# Side-chain swaps in an antibody Fv modelled against a MIP18 family-like protein

The target is a bacterial MIP18 family-like domain-containing protein, possibly a single domain of it.

Target sequence: MINTETVLKALEDVVDPELGYSVVELGLIYRVKVEGKRVEIDFTLTSFGCPLADLLTADIEAAVRSLHPAAEPVTTLVWDPPWGPERMNEEARLDLGYPV

Starting Fv, numbered sequentially along each chain: VH: QVQLVQSGAEVKKPGSSVKVSCKASGGSIRGYKTHWVRQAPGQGLEWMGGILPFFGFADYNQRFKGRVTITADESTSTAYMELSSLRSEDTAVYYCARFEGRKRYPDSRDYWGQGTLVTVSS VL: DIVMTQTPLSLSVTPGQPASISCRSSQSVEFSPGNNYLHWYLQKPGQSPQLLIYFASNRASGVPDRFSGSGSGTDFTLKISRVEAEDVGVYYCMQILYYPLTFGQGTKLEIK

Co-folded model of the target and the binder:
Amino acid sequence: MINTETVLKALEDVVDPELGYSVVELGLIYRVKVEGKRVEIDFTLTSFGCPLADLLTADIEAAVRSLHPAAEPVTTLVWDPPWGPERMNEEARLDLGYPV
Amino acid sequence: QVQLVQSGAEVKKPGSSVKVSCKASGGSIRGYKTHWVRQAPGQGLEWMGGILPFFGFADYNQRFKGRVTITADESTSTAYMELSSLRSEDTAVYYCARFEGRKRYPDSRDYWGQGTLVTVSS
Amino acid sequence: DIVMTQTPLSLSVTPGQPASISCRSSQSVEFSPGNNYLHWYLQKPGQSPQLLIYFASNRASGVPDRFSGSGSGTDFTLKISRVEAEDVGVYYCMQILYYPLTFGQGTKLEIK
Repeated sequence: MINTETVLKALEDVVDPELGYSVVELGLIYRVKVEGKRVEIDFTLTSFGCPLADLLTADIEAAVRSLHPAAEPVTTLVWDPPWGPERMNEEARLDLGYPV
Repeated sequence: QVQLVQSGAEVKKPGSSVKVSCKASGGSIRGYKTHWVRQAPGQGLEWMGGILPFFGFADYNQRFKGRVTITADESTSTAYMELSSLRSEDTAVYYCARFEGRKRYPDSRDYWGQGTLVTVSS
Repeated sequence: DIVMTQTPLSLSVTPGQPASISCRSSQSVEFSPGNNYLHWYLQKPGQSPQLLIYFASNRASGVPDRFSGSGSGTDFTLKISRVEAEDVGVYYCMQILYYPLTFGQGTKLEIK
């Protein structure tokens, strides 16, 4: 079953290996749109030229495919609005040294 | 495991600048916030700012904003703190540190550099 | 800025006796129930600070169980159940919830 909730839950397993928090916890997922097996995901990075961009893209697409063999992930890297620490959930933000 | 090794002591004249380095041995600095704390002789601890290189920007104590620049070089695993327009009141030991800040899977420890004495004298 | 106020500023303790240090913050450093962003440090003479207690009540790795921390919100206490000669130094509390991060003034512990 593919819907926005199950996609976001699967993306919680996509972890930045340097920070140890998921792309969801880091606030990197801007949009999820599900149209049948087609899953559109807009995501961002914390800075231009991040060396992990290809790794995270691959991991996002793999997480979507794990929901169903016929799933068709369509990822788009976006830069607007710019990411900031306030997009992280509270636990990740505080753990990474961005107090209230 | 991780050691923070700082550059050596410096003697500076008023009005000049100092740049203190903090090299992390045994790992990358990209995913860890490196903080800078100073301690004037016989005084307490004062937080100056910090940088998490993954996010590409530094945070500063406003008391020092305008005089402090904190940077990092990921290729050498080294963080830097530069303090400009030095005054005699800036005579202090300058520490780099990584604080325990994680509720999830904590290290249960901090890492501190050995400290760098900066003496400002005319 | 959050002001961290320690009392007393100086202690002179007979070996084997307990010691207690108080830290009060000008605003709550509790974020979410039970999560108090308050650390305790010991700086022994000539050394860098070392973490004793993190998040108000958790002992850092390698810290003897005679050290304990308690409190919540704005009022925190560090206790040493039996002071030993190696406990000499200056004790600091630090709040890590709000920028700028701030330390207490320090409590110097000496052996009587």

All structures and binding effects here are computational predictions that only experiments could confirm.

## Round 1: heavy-chain D59V

Heavy-chain D59V is computed to be unfavorable relative to the starting design, which remains the parent, the best design so far. The CDR-H2 aspartate only grazes target Y98, and the variant cannot be placed reliably on the target. So faint a contact does not explain the setback.

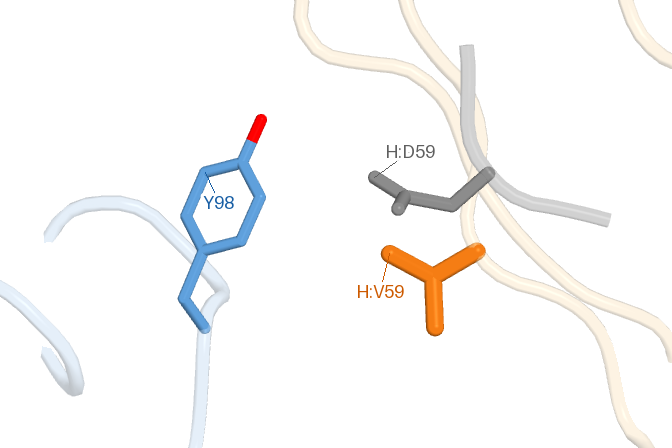
Heavy-chain D59V near target Y98, with the old side chain in gray, the new one in orange and target residues in blue. The close-ups each come from a single predicted structure, whose polar contacts are dashed; a bond that most other predictions lack is treated as absent in the text.

## Round 2: heavy-chain S28N

The heavy-chain S28N swap is computed to be neutral, so the parent stays. This CDR-H1 serine brushes target E18, while asparagine makes no lasting contact. The position seems too peripheral for an exchange of small polar residues to matter.

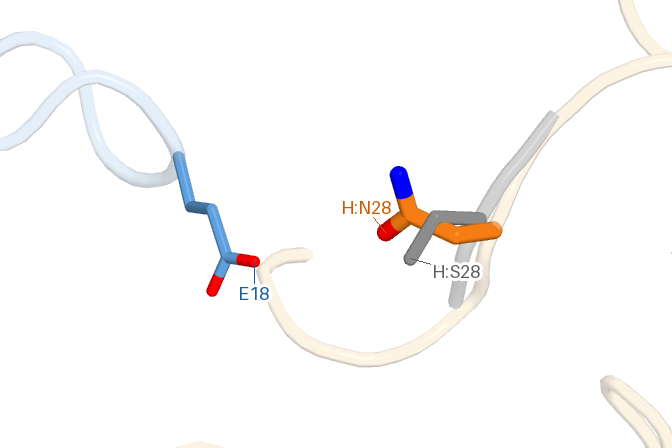
Heavy-chain S28N with target E18.

## Round 3: heavy-chain F57V+K103D

Together, heavy-chain F57V+K103D are computed to be unfavorable and are dropped. In the parent, F57 of CDR-H2 rests against target P85 and Y98, and K103 of CDR-H3 hydrogen-bonds through its backbone to target D95.

The variant yields no trustworthy complex. Valine may be too short to replace the ring, or aspartate may be repelled by the acidic surface, but the two effects cannot be separated.

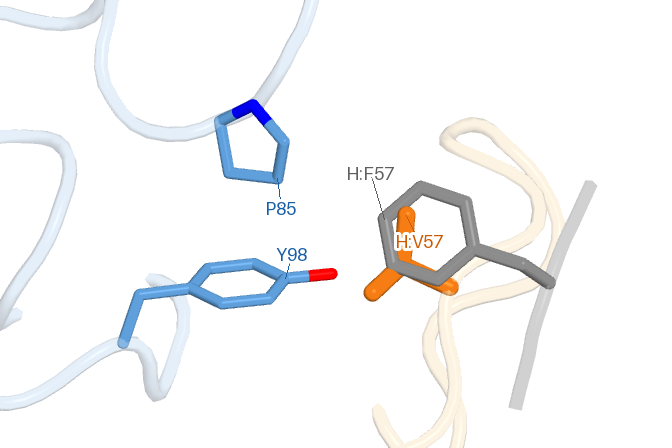
Heavy-chain F57V with target P85 and Y98.

## Round 4: heavy-chain L52Y

Heavy-chain L52Y is computed to be unfavorable, and leucine stays. This CDR-H2 residue lies against target L96 and Y98, a nonpolar setting that suits it. With tyrosine, the binding geometry becomes uncertain, perhaps because a rigid ring with a polar tip does not fit the space.

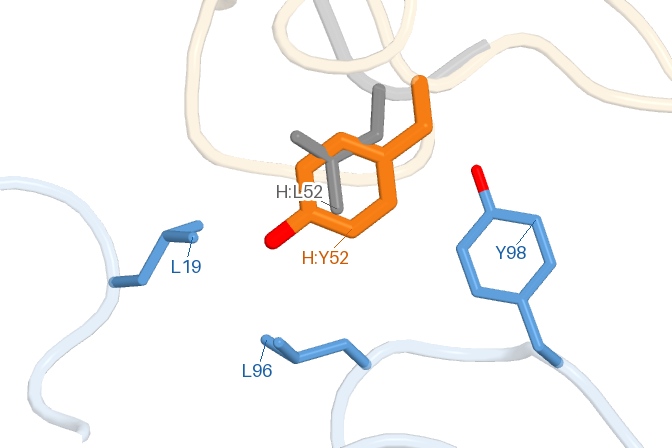
Heavy-chain L52Y with target L19, L96 and Y98.

## Round 5: heavy-chain R102D

The charge reversal heavy-chain R102D is computed to be unfavorable and is not kept. The CDR-H3 arginine hydrogen-bonds to the backbone of target L19 and leans on target D95. No dependable arrangement emerges for the variant, but aspartate plausibly lacks the reach and brings a negative charge toward D95.

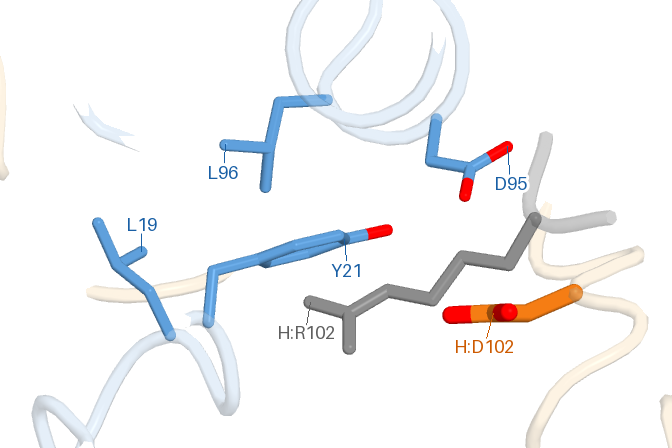
Heavy-chain R102D with target L19, Y21, D95 and L96.

## Round 6: light-chain F31Y

Light-chain F31Y is computed to be favorable and gives the new parent. The CDR-L1 ring still sits against target E90, L94 and V100, and tyrosine adds a hydrogen bond to E90. A hydroxyl can suit such a border between nonpolar and acidic surface.

The heavy chain also adjusts: its R30 gains a salt bridge to target D16, its F54 trades target D16 for L26 and W83, and its F55 loses target L19 and T46. The gain therefore need not come from the new hydrogen bond.

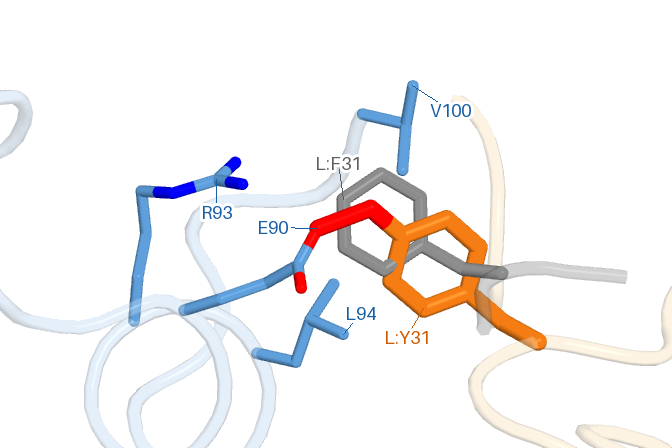
Light-chain F31Y with target E90, R93, L94 and V100.

## Round 7: heavy-chain F54L + light-chain L101P

The pair heavy-chain F54L + light-chain L101P is computed to be strongly favorable, and both swaps are carried forward. In CDR-H2, phenylalanine contacts target L19, L26, T46 and W83. Leucine instead lies against target E18 and L19, keeping the backbone hydrogen bond to T46 and adding one to S47. In CDR-L3, proline meets target P99, where leucine has no stable contact.

Heavy-chain K33 and L52 also gain packing, while heavy-chain F55 loses some and R30 gives up its bridge to target D16. A smaller side chain may let CDR-H2 settle closer, and proline may stiffen CDR-L3, but neither swap is tested alone.

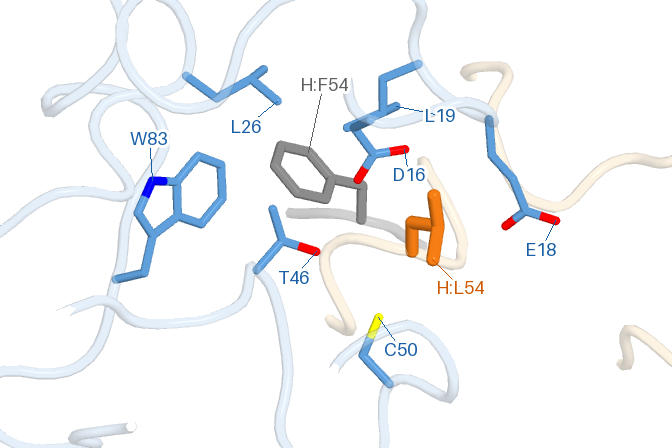
Heavy-chain F54L with target D16, E18, L19, L26, T46, C50 and W83.

## Round 8: heavy-chain G31T

Heavy-chain G31T is computed to be neutral, leaving the parent unchanged. In CDR-H1, threonine presses against target E18 and L19, which glycine only skims. However, heavy-chain L52 loses target L19, and heavy-chain L54 loses its contact with target E18 and its bond to T46. The new packing appears to come at its neighbors' expense.

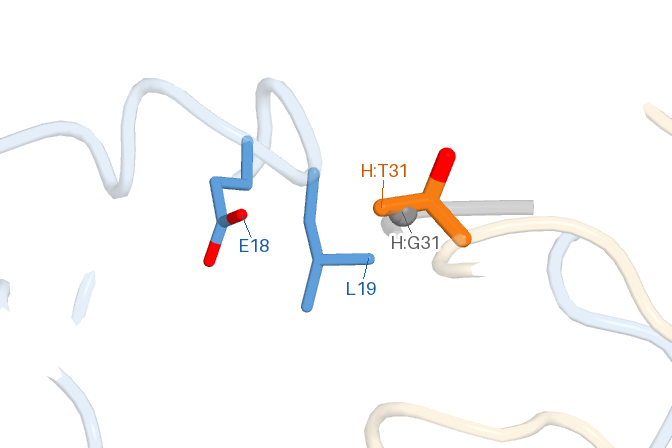
Heavy-chain G31T with target E18 and L19.

## Round 9: light-chain Y37R

The effect of light-chain Y37R is computed to be neutral, so tyrosine stays. Arginine preserves the CDR-L1 contact with target L94 and adds salt bridges to target E91 and D95. Meanwhile, heavy-chain R102 and R104 lose hydrogen bonds to D95. The new charge may simply compete for a patch that CDR-H3 already engages.

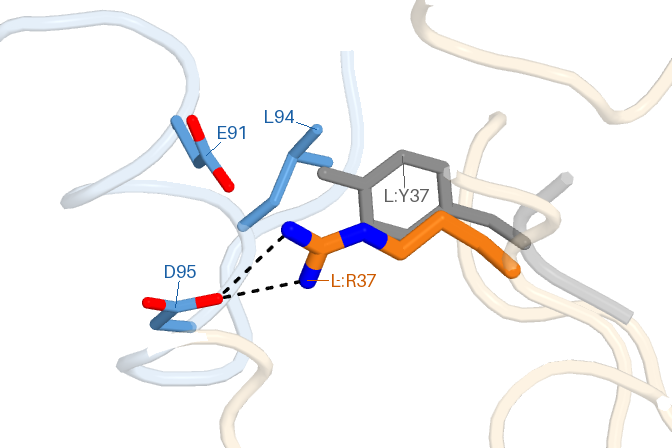
Light-chain Y37R with target E91, L94 and D95.

## Round 10: heavy-chain G101I

Heavy-chain G101I is computed to be favorable and joins the parent. Glycine has no persistent target contact, isoleucine hardly reaches target D95, and heavy-chain R102 loses a hydrogen bond to the D95 backbone. These contacts do not explain the gain. One possibility is that replacing flexible glycine with a branched residue steadies CDR-H3.

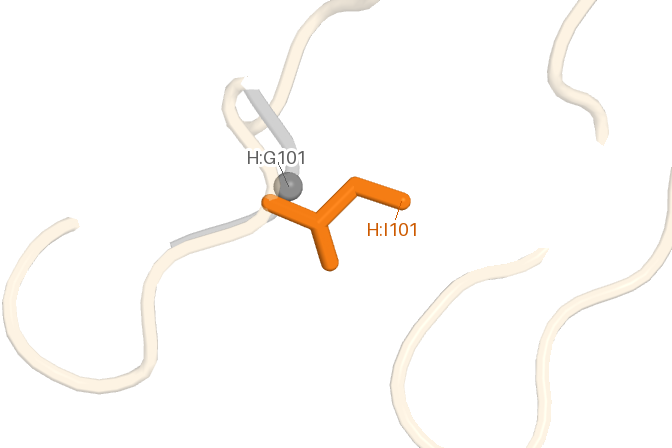
Heavy-chain G101I, with no target residue near enough to draw.

## Round 11: heavy-chain F55S + light-chain Y98L

Combining heavy-chain F55S + light-chain Y98L is computed to be strongly unfavorable, and neither is kept. The CDR-H2 phenylalanine nestles among target L19, T46, W83, M88 and Y98, whereas serine merely grazes W83. In CDR-L3, leucine loses the tyrosine's contact with target V100.

Heavy-chain R30, L52 and L54 lose contacts too. Removing a ring from a largely hydrophobic patch is a likely cost, although each swap's share is unknown.

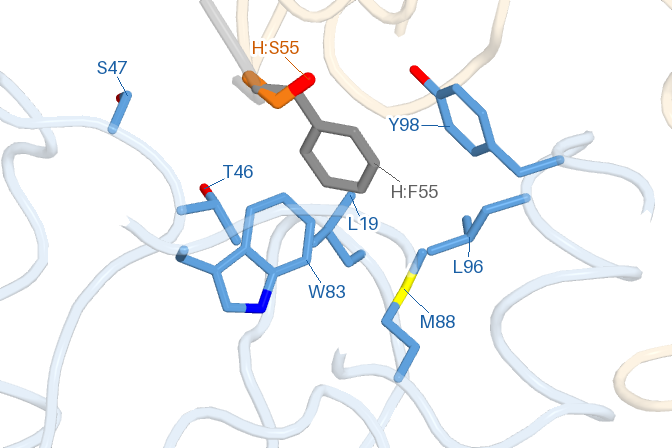
Heavy-chain F55S with target L19, T46, S47, W83, M88, L96 and Y98.

## Round 12: light-chain Y31W

Light-chain Y31W is computed to be neutral and is not adopted. Both rings cover target E90, L94 and V100. Tryptophan also hydrogen-bonds to E90, which tyrosine no longer does in the current parent. Such a bond may be worth little when water can satisfy the same groups.

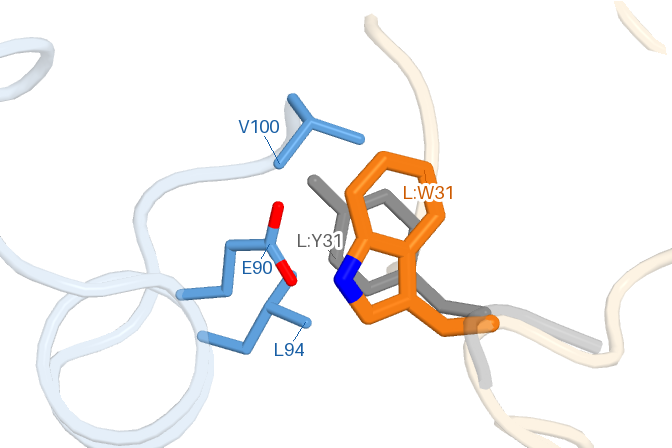
Light-chain Y31W with target E90, L94 and V100.

## Round 13: light-chain Y31F

The reversion light-chain Y31F is computed to be neutral, and the parent keeps tyrosine. Phenylalanine holds on to target E90 and L94 but loses V100. Tyrosine's advantage in round 6 does not recur, suggesting that a swap's value depends on the rest of the design.

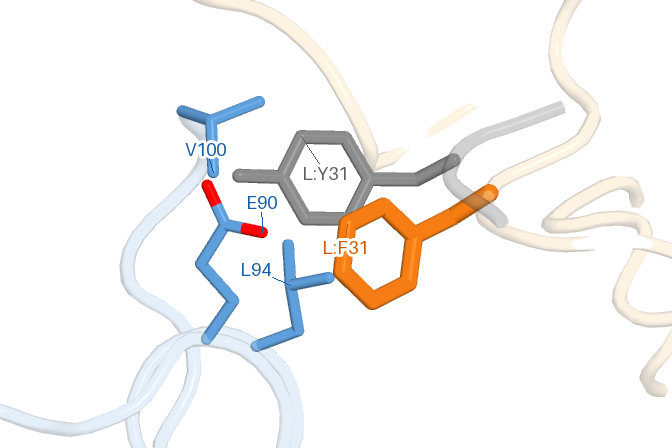
Light-chain Y31F with target E90, L94 and V100.

## Round 14: heavy-chain R104Y

Heavy-chain R104Y is computed to be unfavorable and is set aside. The CDR-H3 arginine rests on target Y21, forms salt bridges with E25 and E91, and bonds through its backbone to D95. Tyrosine manages only packing against E91, and neighboring heavy-chain K103 loses its hold on target E91 and D95. An uncharged ring seems a poor substitute for a positive charge between acidic residues.

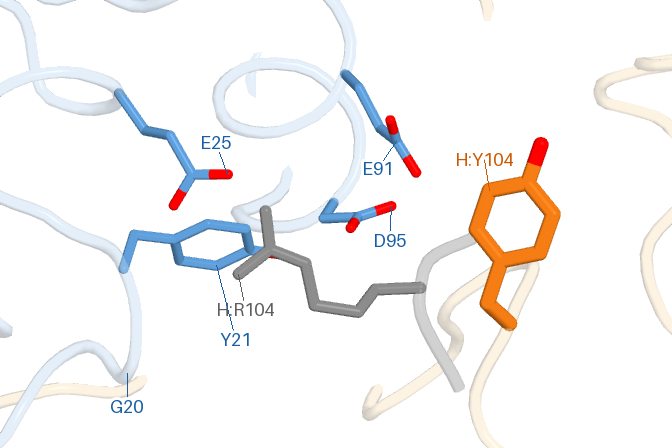
Heavy-chain R104Y with target G20, Y21, E25, E91 and D95.

## Round 15: light-chain Y31L

For light-chain Y31L, the outcome is computed to be neutral, and the parent stands. Leucine touches target E90 but gives up L94 and V100. With tryptophan and phenylalanine also tolerated, this position appears permissive in the current parent.

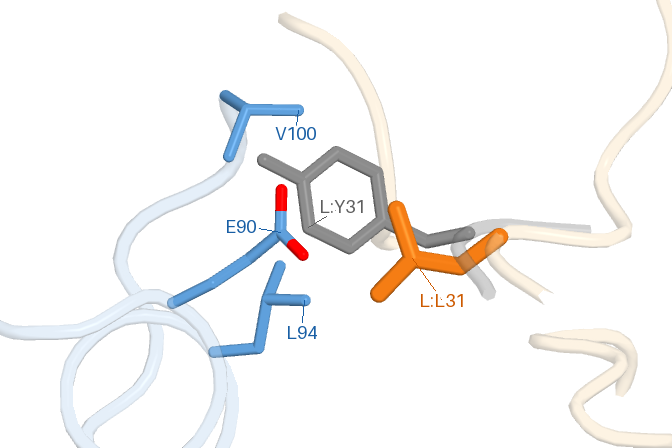
Light-chain Y31L with target E90, L94 and V100.

## Round 16: heavy-chain L54D + light-chain Y37S

Heavy-chain L54D + light-chain Y37S is computed to be unfavorable, so both swaps are discarded. Aspartate retains leucine's contact with target L19 and the backbone bonds to T46 and S47, but places a negative charge beside target E18. Serine loses the tyrosine's packing against target L94. Repulsion, lost packing or both could be responsible.

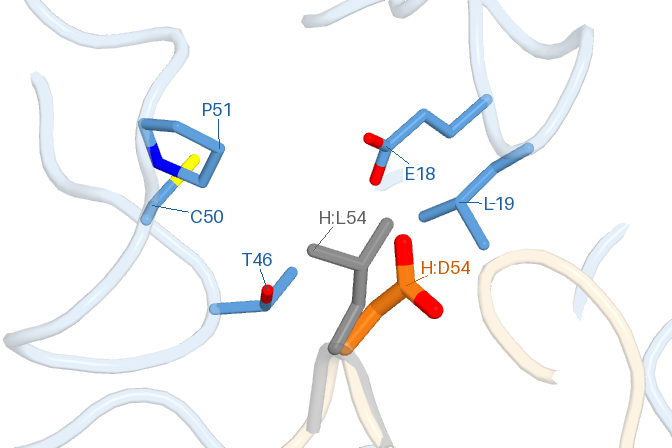
Heavy-chain L54D with target E18, L19, T46, C50 and P51.

## Round 17: heavy-chain R104F

The heavy-chain R104F swap is computed to be unfavorable, and arginine stays. Phenylalanine finds no lasting target contact, forfeiting the salt bridges to E25 and E91 along with the Y21 and D95 interactions. Heavy-chain K103 again loses its contacts. As with tyrosine, the likely lesson is that aromatic bulk cannot replace arginine's charge and reach.

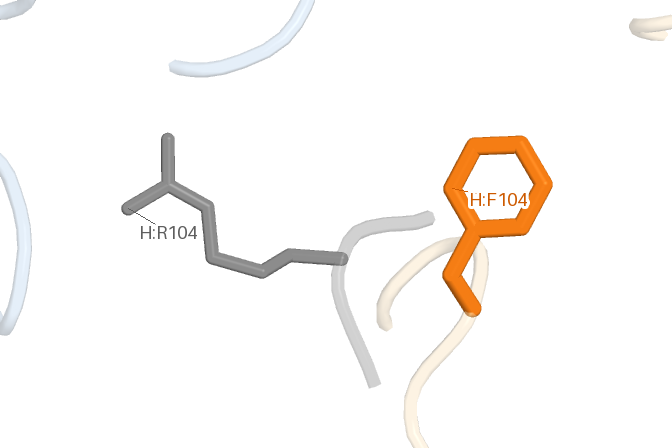
Heavy-chain R104F, with the parent overlaid on the variant's pose and no target residue near enough to draw.

## The final design: heavy-chain F54L+G101I and light-chain F31Y+L101P

The best design is the parent formed in round 10. Relative to the start, its swaps together are computed to be strongly favorable, and its interface is predicted with confidence.

Final sequence: VH: QVQLVQSGAEVKKPGSSVKVSCKASGGSIRGYKTHWVRQAPGQGLEWMGGILPLFGFADYNQRFKGRVTITADESTSTAYMELSSLRSEDTAVYYCARFEIRKRYPDSRDYWGQGTLVTVSS VL: DIVMTQTPLSLSVTPGQPASISCRSSQSVEYSPGNNYLHWYLQKPGQSPQLLIYFASNRASGVPDRFSGSGSGTDFTLKISRVEAEDVGVYYCMQILYYPPTFGQGTKLEIK

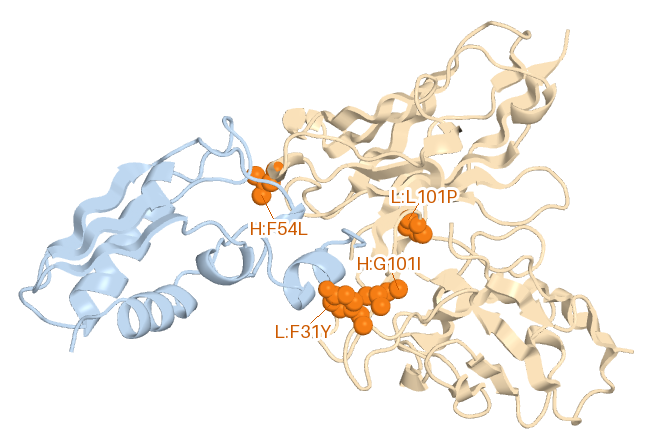
The final complex, with the target in pale blue, the binder in pale orange and side chains that differ from the start as orange spheres.

## What this target wants from a binder

The predictions favor a hydrophobic CDR-H2 against the target patch around L19, W83, M88 and Y98, with leucines at heavy-chain 52 and 54 and phenylalanines at 55 and 57. The evidence for the last three positions comes from paired swaps. Facing target E25, E91 and D95, they favor a positively charged CDR-H3, especially heavy-chain R102 and R104, with isoleucine preferred to glycine at 101.

On the light chain, the favored design covers target L94, P99 and V100 with Y37, L97, Y98, Y99 and P101. Light-chain 37 also accepts arginine, and light-chain 31 tolerates aromatic residues or leucine.

The predictions argue against aspartate near the target's acidic residues, tyrosine at heavy-chain 52, valine at heavy-chain 59, aromatic rings at heavy-chain 104, and combinations that shrink heavy-chain F55 or F57. Extra contacts bring no computed benefit here when they displace ones the binder already makes.